# Reshaping a nanobody against a Chloroflexota monooxygenase

The target is an antibiotic biosynthesis monooxygenase from Chloroflexota, or possibly one domain of it: MSETGQFTVYATFLAQEGKYEQMKALCRESLALTKAAPGVQQALCLEPPKPEKPFVFISIWQAKSDFEAFLKTPAMQEFHGKTAVQKMFDTAMQEATADFYTVMDAWTPTL

The starting binder is a 113-residue nanobody: DVQLQASGGGSVQAGGSLRLSCVASQNIENIAFMGWYRQVPGSQRERVALIYFVRTIYAGSVEGRFTISRDNAKNSIYLQMNNLKPEDSAVYYCRALGRGDYWGQGTQVTVSS

Modelled complex:
């Protein structure tokens, strides 16, 4: 559950035309790794409303240091070292951004 | 558009060092991937080093010899190249993949035996 003051990553990724399904698969794999990471509080991988719009990755972390440690893990090293991932970065991406936020306020309904 | 200006290339003897700089025309804080690529005439451009926030990734042929770094305050990335070899001779291009995919004009590195 997200709380005030938590570190948030808002990232966007847009593949070249014809590479949508590869980006979607990478998005799902990245989320699978993220959900197991120590300190992650919530994560979303959003499919774009149109193929020419980017995928959006949102992750909320207990602290910025947890996110940075996640990026250095052997699992993330292995993921980024995959030939398919490196080829996407090298030749098949139009956009890759990240912005960092602090949770100002949050609410989750009680079930 | 982001314009990238690469510099710091030159001629050096094998075993020497060079430091490449790449200055962006705009703020780079939200650019997820930046890096250095190199190309020898007649070959495809190859990845040398990538930086993704605190994570660095190197081509196997340069690991342990090259260090990429990023200074967001100066809108710059750097490539420290140590123990240079003749096979490192190439045009080195910096790249920024942010809201678009931007490439610098390149800087020549020549390493003689």

The site has two sides. The target's helices present L71, Q77, H80, F89 and D90, while one of its strands runs from Q94 to F100. The nanobody's CDR1 and CDR3 loops hydrogen-bond to that strand's backbone, CDR2 lies against the helices, and framework residues Y37 and R47 reach target D90. Numbering is sequential along each chain and follows no antibody scheme.

Every structure and every effect on binding here comes from computation, not experiment.

## Step 1: A32V/F33V/Y52A/R55V

Predicted affinity after A32V/F33V/Y52A/R55V improves greatly. In CDR1, V32 keeps its backbone bond to target A96 and extends its packing to A98, while V33 gives up target F13 and A96 but keeps F89. In CDR2, A52 meets target F89 instead of H80, and V55 trades Q77 for L71 and H80.

Shedding three bulky side chains may let the loops settle closer, and binder N30 does gain hydrogen bonds to target A98 and D99. No substitution can take sole credit, and all four carry forward.

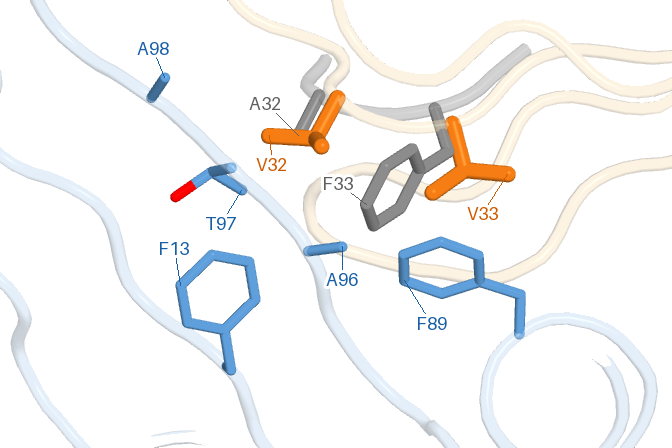
A32V and F33V near target F89 and A96, with old side chains in gray, new ones in orange and target residues in blue. The close-ups each come from a single predicted structure, whose polar contacts are dashed; the text counts only contacts that most of the models share.

## Step 2: V33Y/L97K

V33Y/L97K is a probable large impairment in the model. Y33 adds contacts with target M93 and A96. In CDR3, K97 hydrogen-bonds to the backbone of target F89 and M93 but loses leucine's packing on Q94, E95 and A96. The new bonds may not repay placing a charge where a hydrophobic side chain fitted. The step 1 design stays.

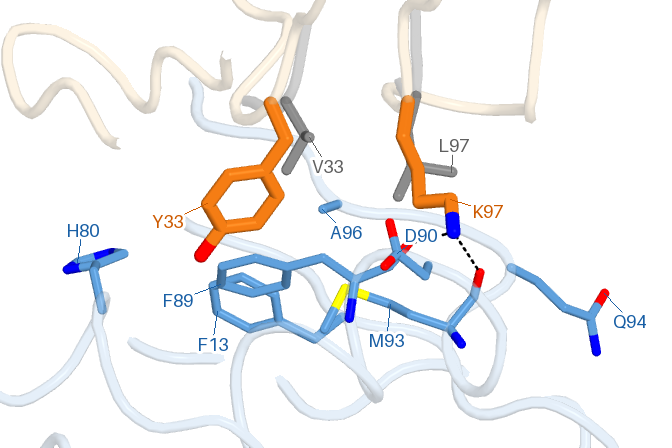
L97K and V33Y near target F89, M93 and A96.

## Step 3: V54I/G98D

Engineered into the best design so far, V54I/G98D is predicted to loosen binding sharply. V54 had rested on target L71 and K72, and G98 had paired with the backbone of target A96. The variant has no reliable placement on the target, so contacts cannot say which substitution hurts.

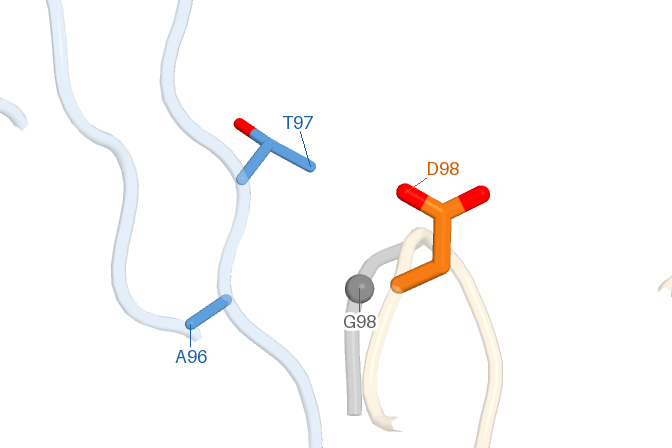
G98D beside target A96 and T97.

## Step 4: E29V/N30W/V55H/G98M

Computed affinity after E29V/N30W/V55H/G98M falls steeply, and the binding pose becomes uncertain. Binder E29 hardly touched the target, but N30 bonded to target A98 and D99, a role tryptophan is poorly shaped to fill. That is one suspect, alongside the changes to V55's helix contact and at strand-pairing position 98.

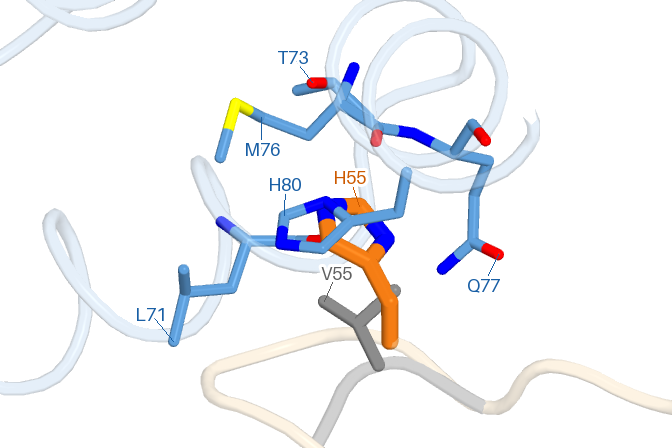
V55H near target L71 and H80, with the variant laid onto the earlier design's pose.

## Step 5: N30I/I31T

N30I/I31T probably impairs binding severely, with no dependable model of the complex. Binder I31 only grazed target A96, so suspicion falls more on position 30, where isoleucine cannot make asparagine's side-chain hydrogen bonds.

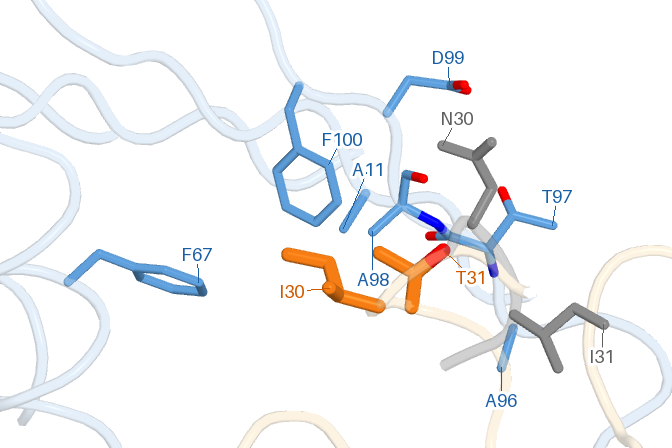
N30I and I31T near target A96 to F100, overlaid on the earlier design's pose.

## Step 6: V55F/I57T/G98H/D101N

Adding V55F/I57T/G98H/D101N is expected to leave binding about the same. F55 spreads onto target M76 and Q77, while T57 lets go of H80 and F89. H98 keeps the backbone bond to target A96, and N101 bonds to the backbone of M93, but binder R47 loses target Q86. Gains and losses appear to cancel, and nothing is carried forward.

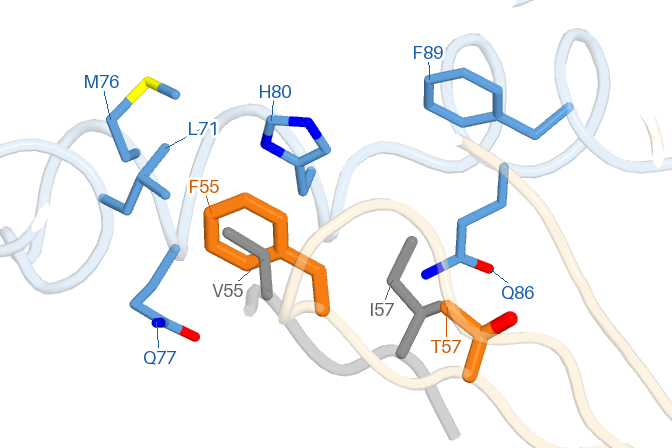
V55F and I57T among target L71, Q77, H80 and Q86.

## Step 7: N30G/G98P

Predicted affinity after N30G/G98P is much reduced, and no clear pose emerges. Either substitution could weaken the hold on the target strand: glycine removes N30's polar side chain, and proline restricts the backbone and has no amide hydrogen to donate.

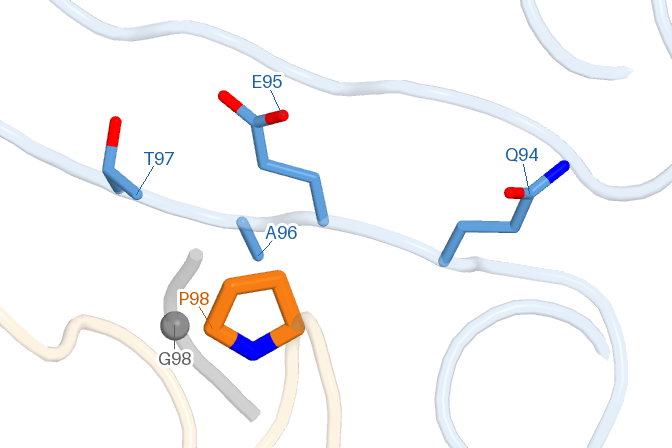
G98P beside target Q94 to T97, overlaid on the earlier design's pose.

## Step 8: V33I/D101L

V33I/D101L is a likely major setback, as the model cannot place this variant with confidence. V33 had packed against target F89, and binder D101 had only brushed Q94. Those modest contacts do not explain so large an effect.

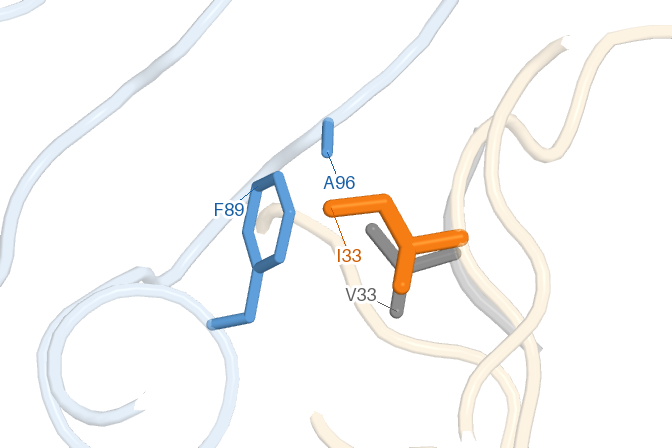
V33I near target F89 and A96, overlaid on the earlier design's pose.

## Step 9: V33F/G98H/D101N

Introducing V33F/G98H/D101N is predicted to loosen binding. H98 and N101 make the same contacts as in step 6, and F33 reaches target F13, M93 and A96 as well as F89. However, binder V32 loses its backbone bond to target A96, A52 leaves F89, and V55 leaves L71. In this combination, the ring may gain its contacts by displacing its neighbors.

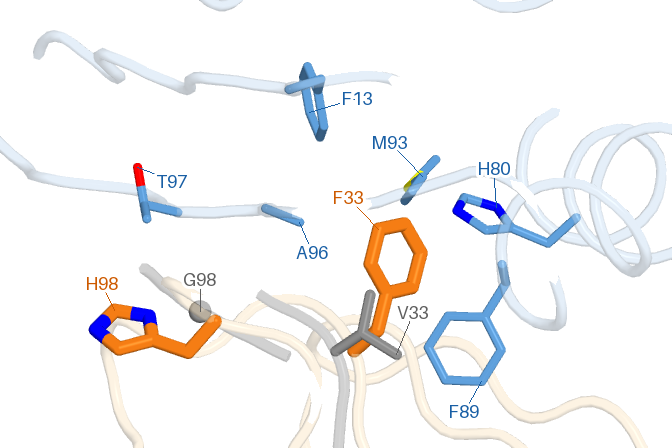
V33F and G98H near target F13, F89, A96 and T97.

## Step 10: V33F/V55L/T56A

Computed affinity after V33F/V55L/T56A is essentially unchanged. F33 adds target M93 and A96, L55 keeps L71 and H80, and A56 makes a backbone bond to Q77. Against that, binder A52 loses target F89 and F53 loses F67. Phenylalanine can evidently fit at 33 in some company, but the step 1 design remains the best so far.

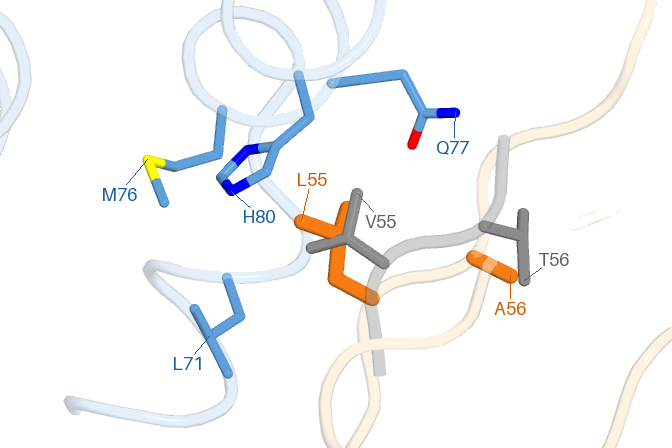
V55L and T56A near target L71, Q77 and H80.

## Step 11: V32I/F53I/D101T

V32I/F53I/D101T probably impairs binding heavily and leaves the pose in doubt. V32 had fitted along the target strand, while F53 had spanned target F67, L71, A98 and F100. Isoleucine may be too small to replace that ring, though the other two substitutions could contribute.

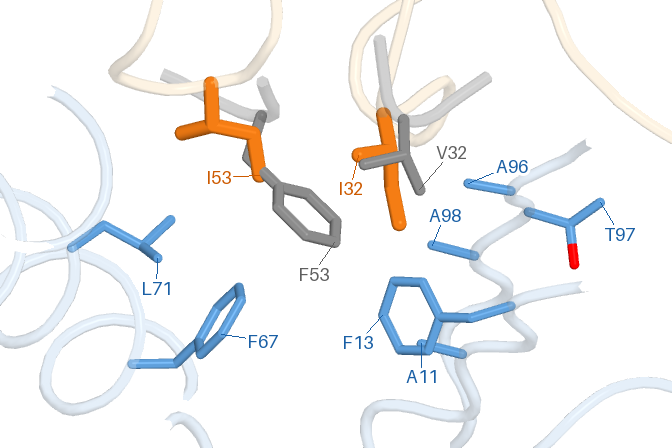
V32I and F53I near target F67, L71 and A96 to A98.

## Step 12: V33F/V55G/I57T/G98H

Built into the best design so far, V33F/V55G/I57T/G98H is expected to weaken binding greatly. F33 and H98 add packing, and T57 hydrogen-bonds to target Q86. But G55 has no side chain to cover target L71 and H80, and binder V32 again loses its backbone bond to A96. Both the helix side and the strand side seem to suffer.

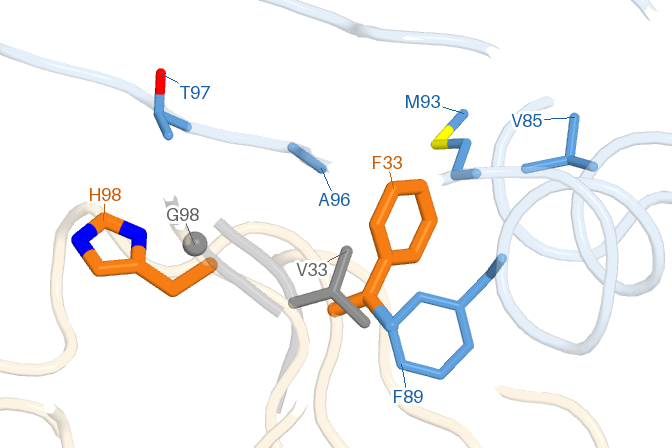
V33F and G98H near target F89, M93, A96 and T97.

## Step 13: V32L/G98R/D101L

Predicted affinity after V32L/G98R/D101L drops sharply. Binder positions 32 and 98 both paired with the backbone of target A96, and both become larger here. With no trustworthy pose, the cause stays open, and it could equally involve D101L.

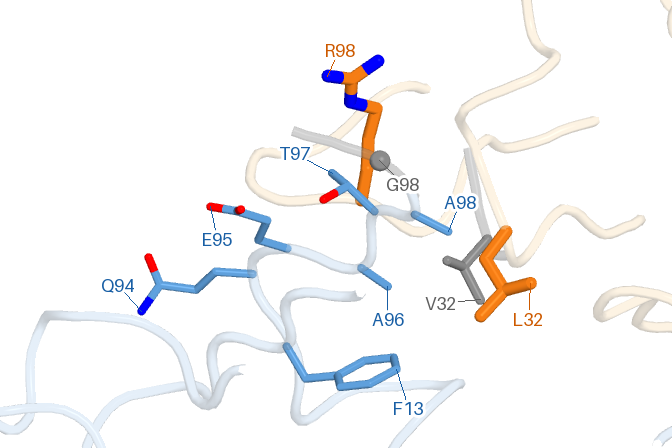
V32L and G98R along target Q94 to A98, overlaid on the earlier design's pose.

## Step 14: E29L/F53M/G98N

E29L/F53M/G98N is a probable large impairment in the model. L29 stays peripheral and N98 keeps its backbone bond, but M53 loses target F67 and L71. Binder N30 and V32 each lose a bond to the strand too. A flexible methionine seems a poor stand-in for a ring that bridges helix and strand.

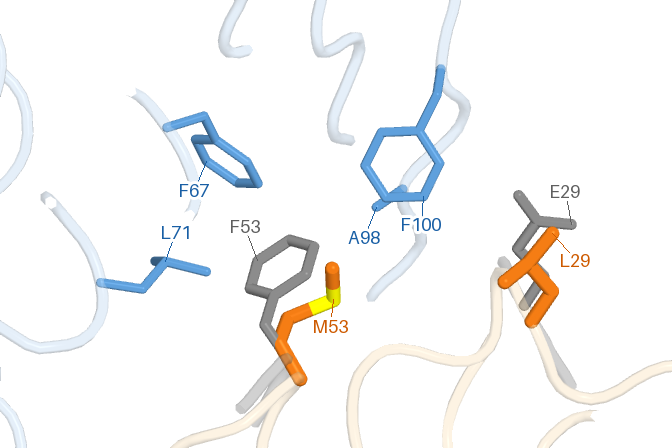
F53M and E29L near target F67, L71, A98 and F100.

## Step 15: T56P/I57T

Adding T56P/I57T is predicted to tighten binding. P56 forms a backbone bond to target Q77, which T56 only skimmed. T57 keeps target H80 but releases Q86 and F89, and binder R99 gains a salt bridge to target D99.

The Q77 bond and I57T each appeared earlier without a net gain, so proline may help by stiffening CDR2, though this is not tested alone. Both substitutions carry forward.

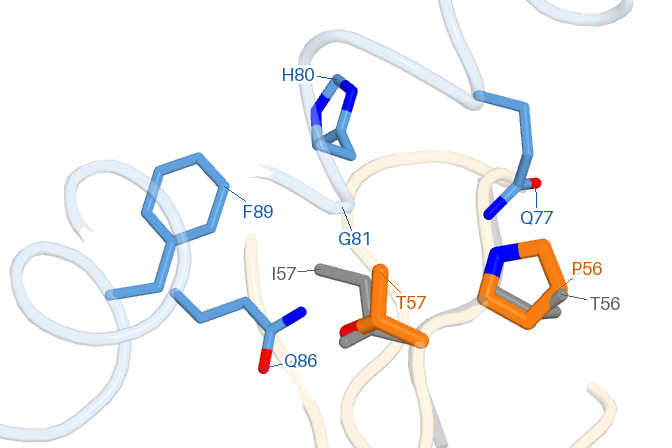
I57T and T56P near target Q77, H80, Q86 and F89.

## Step 16: V33I/L97Y

Computed affinity after V33I/L97Y is reduced. I33 adds target A96. Y97 bonds to the backbone of target F89 and D90 but abandons Q94 to A96, while binder R95 loses its own bond to F89. As in step 2, trading leucine's strand packing for hydrogen bonds looks unfavorable, although position 33 changes both times. The step 15 design stays.

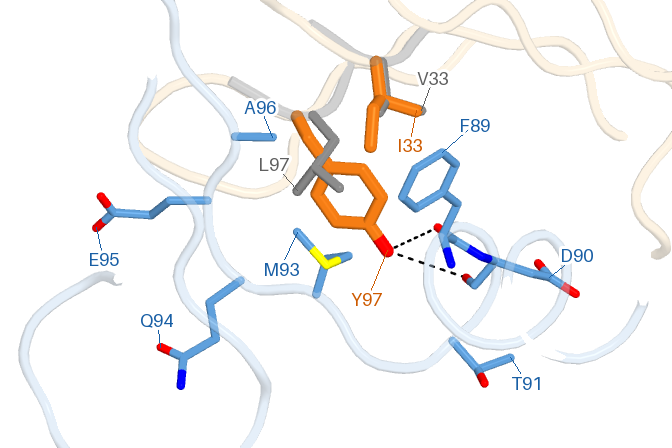
L97Y and V33I near target F89, D90, M93 and A96.

## Step 17: A52V/V54L/G98R

A52V/V54L/G98R is a probable improvement in the model. V52 touches target H80 as well as F89, and L54 reaches E68 as well as L71, so slightly larger hydrophobic side chains may fill the helix surface better. R98 keeps the backbone bond to target A96, which suggests arginine alone was not the trouble in step 13.

Binder G100 now pairs with target Q94, although V32 loses its backbone bond and R99 its salt bridge. All three substitutions carry forward.

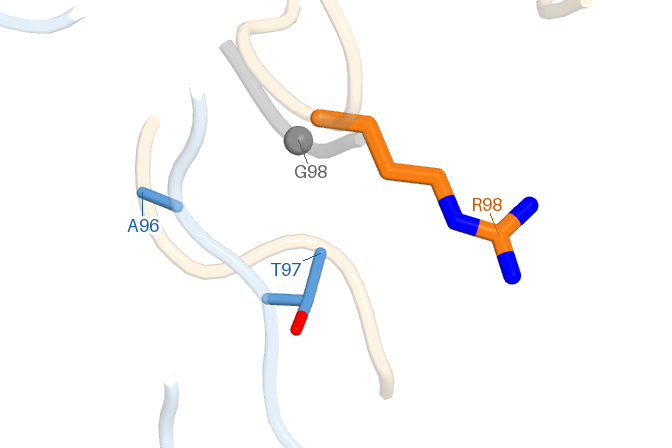
G98R beside target A96 and T97.

## Step 18: N30I/V32I/L50N/V55T

Engineered into the best design so far, N30I/V32I/L50N/V55T is predicted to loosen binding. I32 adds target F13, but I30 forfeits every bond to A98 and D99. N50 loses leucine's packing on target F89 and D90, and T55 swaps L71 for a hydrogen bond to Q77. The polarity seems misplaced, removed at the strand and added over hydrophobic helix residues.

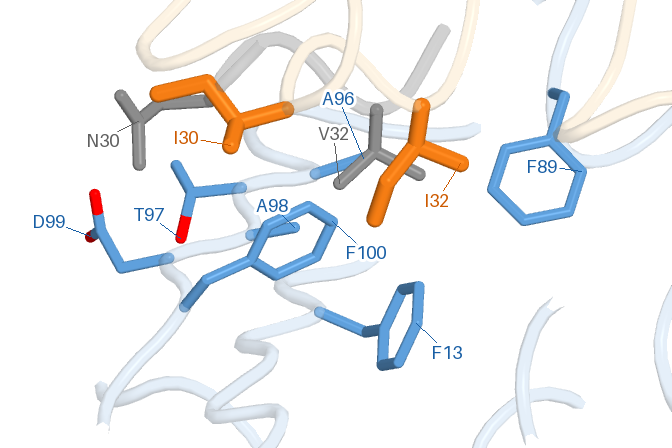
V32I and N30I near target F13 and A96 to F100.

## Step 19: L54V/V55G/R98H

Predicted affinity after L54V/V55G/R98H is much reduced. V54 still covers target E68 and L71, and H98 still bonds to A96. G55, however, loses its packing on target L71, Q77 and H80, and binder P56 loses its bond to Q77. As in step 12, the missing side chain at 55 is the likeliest cause.

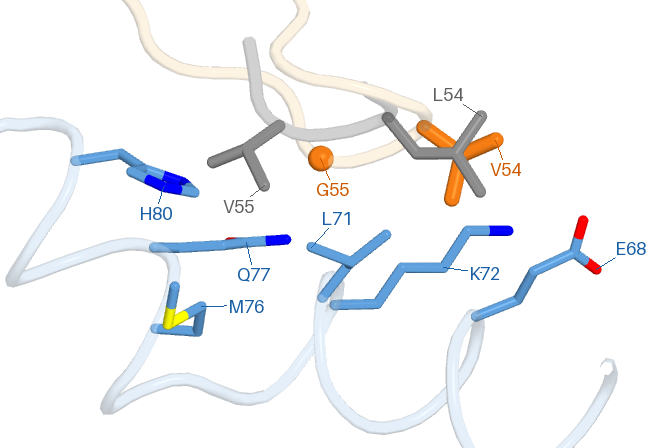
L54V and V55G near target E68, L71, Q77 and H80.

## The final design

The best design overall comes from step 17. It carries A32V/F33V/Y52V/V54L/R55V/T56P/I57T/G98R, has a confidently modelled interface, and is predicted to bind far better than the start.

Its sequence is: DVQLQASGGGSVQAGGSLRLSCVASQNIENIVVMGWYRQVPGSQRERVALIVFLVPTYAGSVEGRFTISRDNAKNSIYLQMNNLKPEDSAVYYCRALRRGDYWGQGTQVTVSS

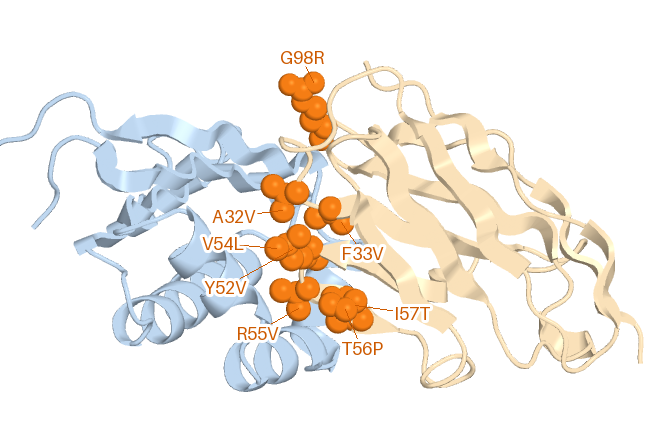
The final complex, with the target in pale blue, the binder in pale orange and side chains that differ from the start as orange spheres.

## What this target wants

Along the target strand, the predictions favor hydrogen bonds backed by compact packing. Binder N30 bonds to target A98 and D99, positions 98 and 100 pair with the backbone of A96 and Q94, and V32 and L97 pack alongside. Position 98 can accommodate glycine, histidine or arginine, depending on the other substitutions.

On the target helices, they favor mostly hydrophobic side chains: the binder's F53 ring between helix and strand, V33, L50 and V52 around target F89, leucine at 54, and valine at 55, where larger hydrophobes also seem tolerated. The binder's P56/T57 pair suits target Q77 and H80, while Y37, R47 and R95 supply polar partners for target D90.

The changes to avoid are replacing binder N30, F53 or L97, enlarging V32, and putting glycine at 55, while enlarging V33 never brings a predicted gain. Because substitutions always come in groups here, these preferences are inferences from recurring patterns.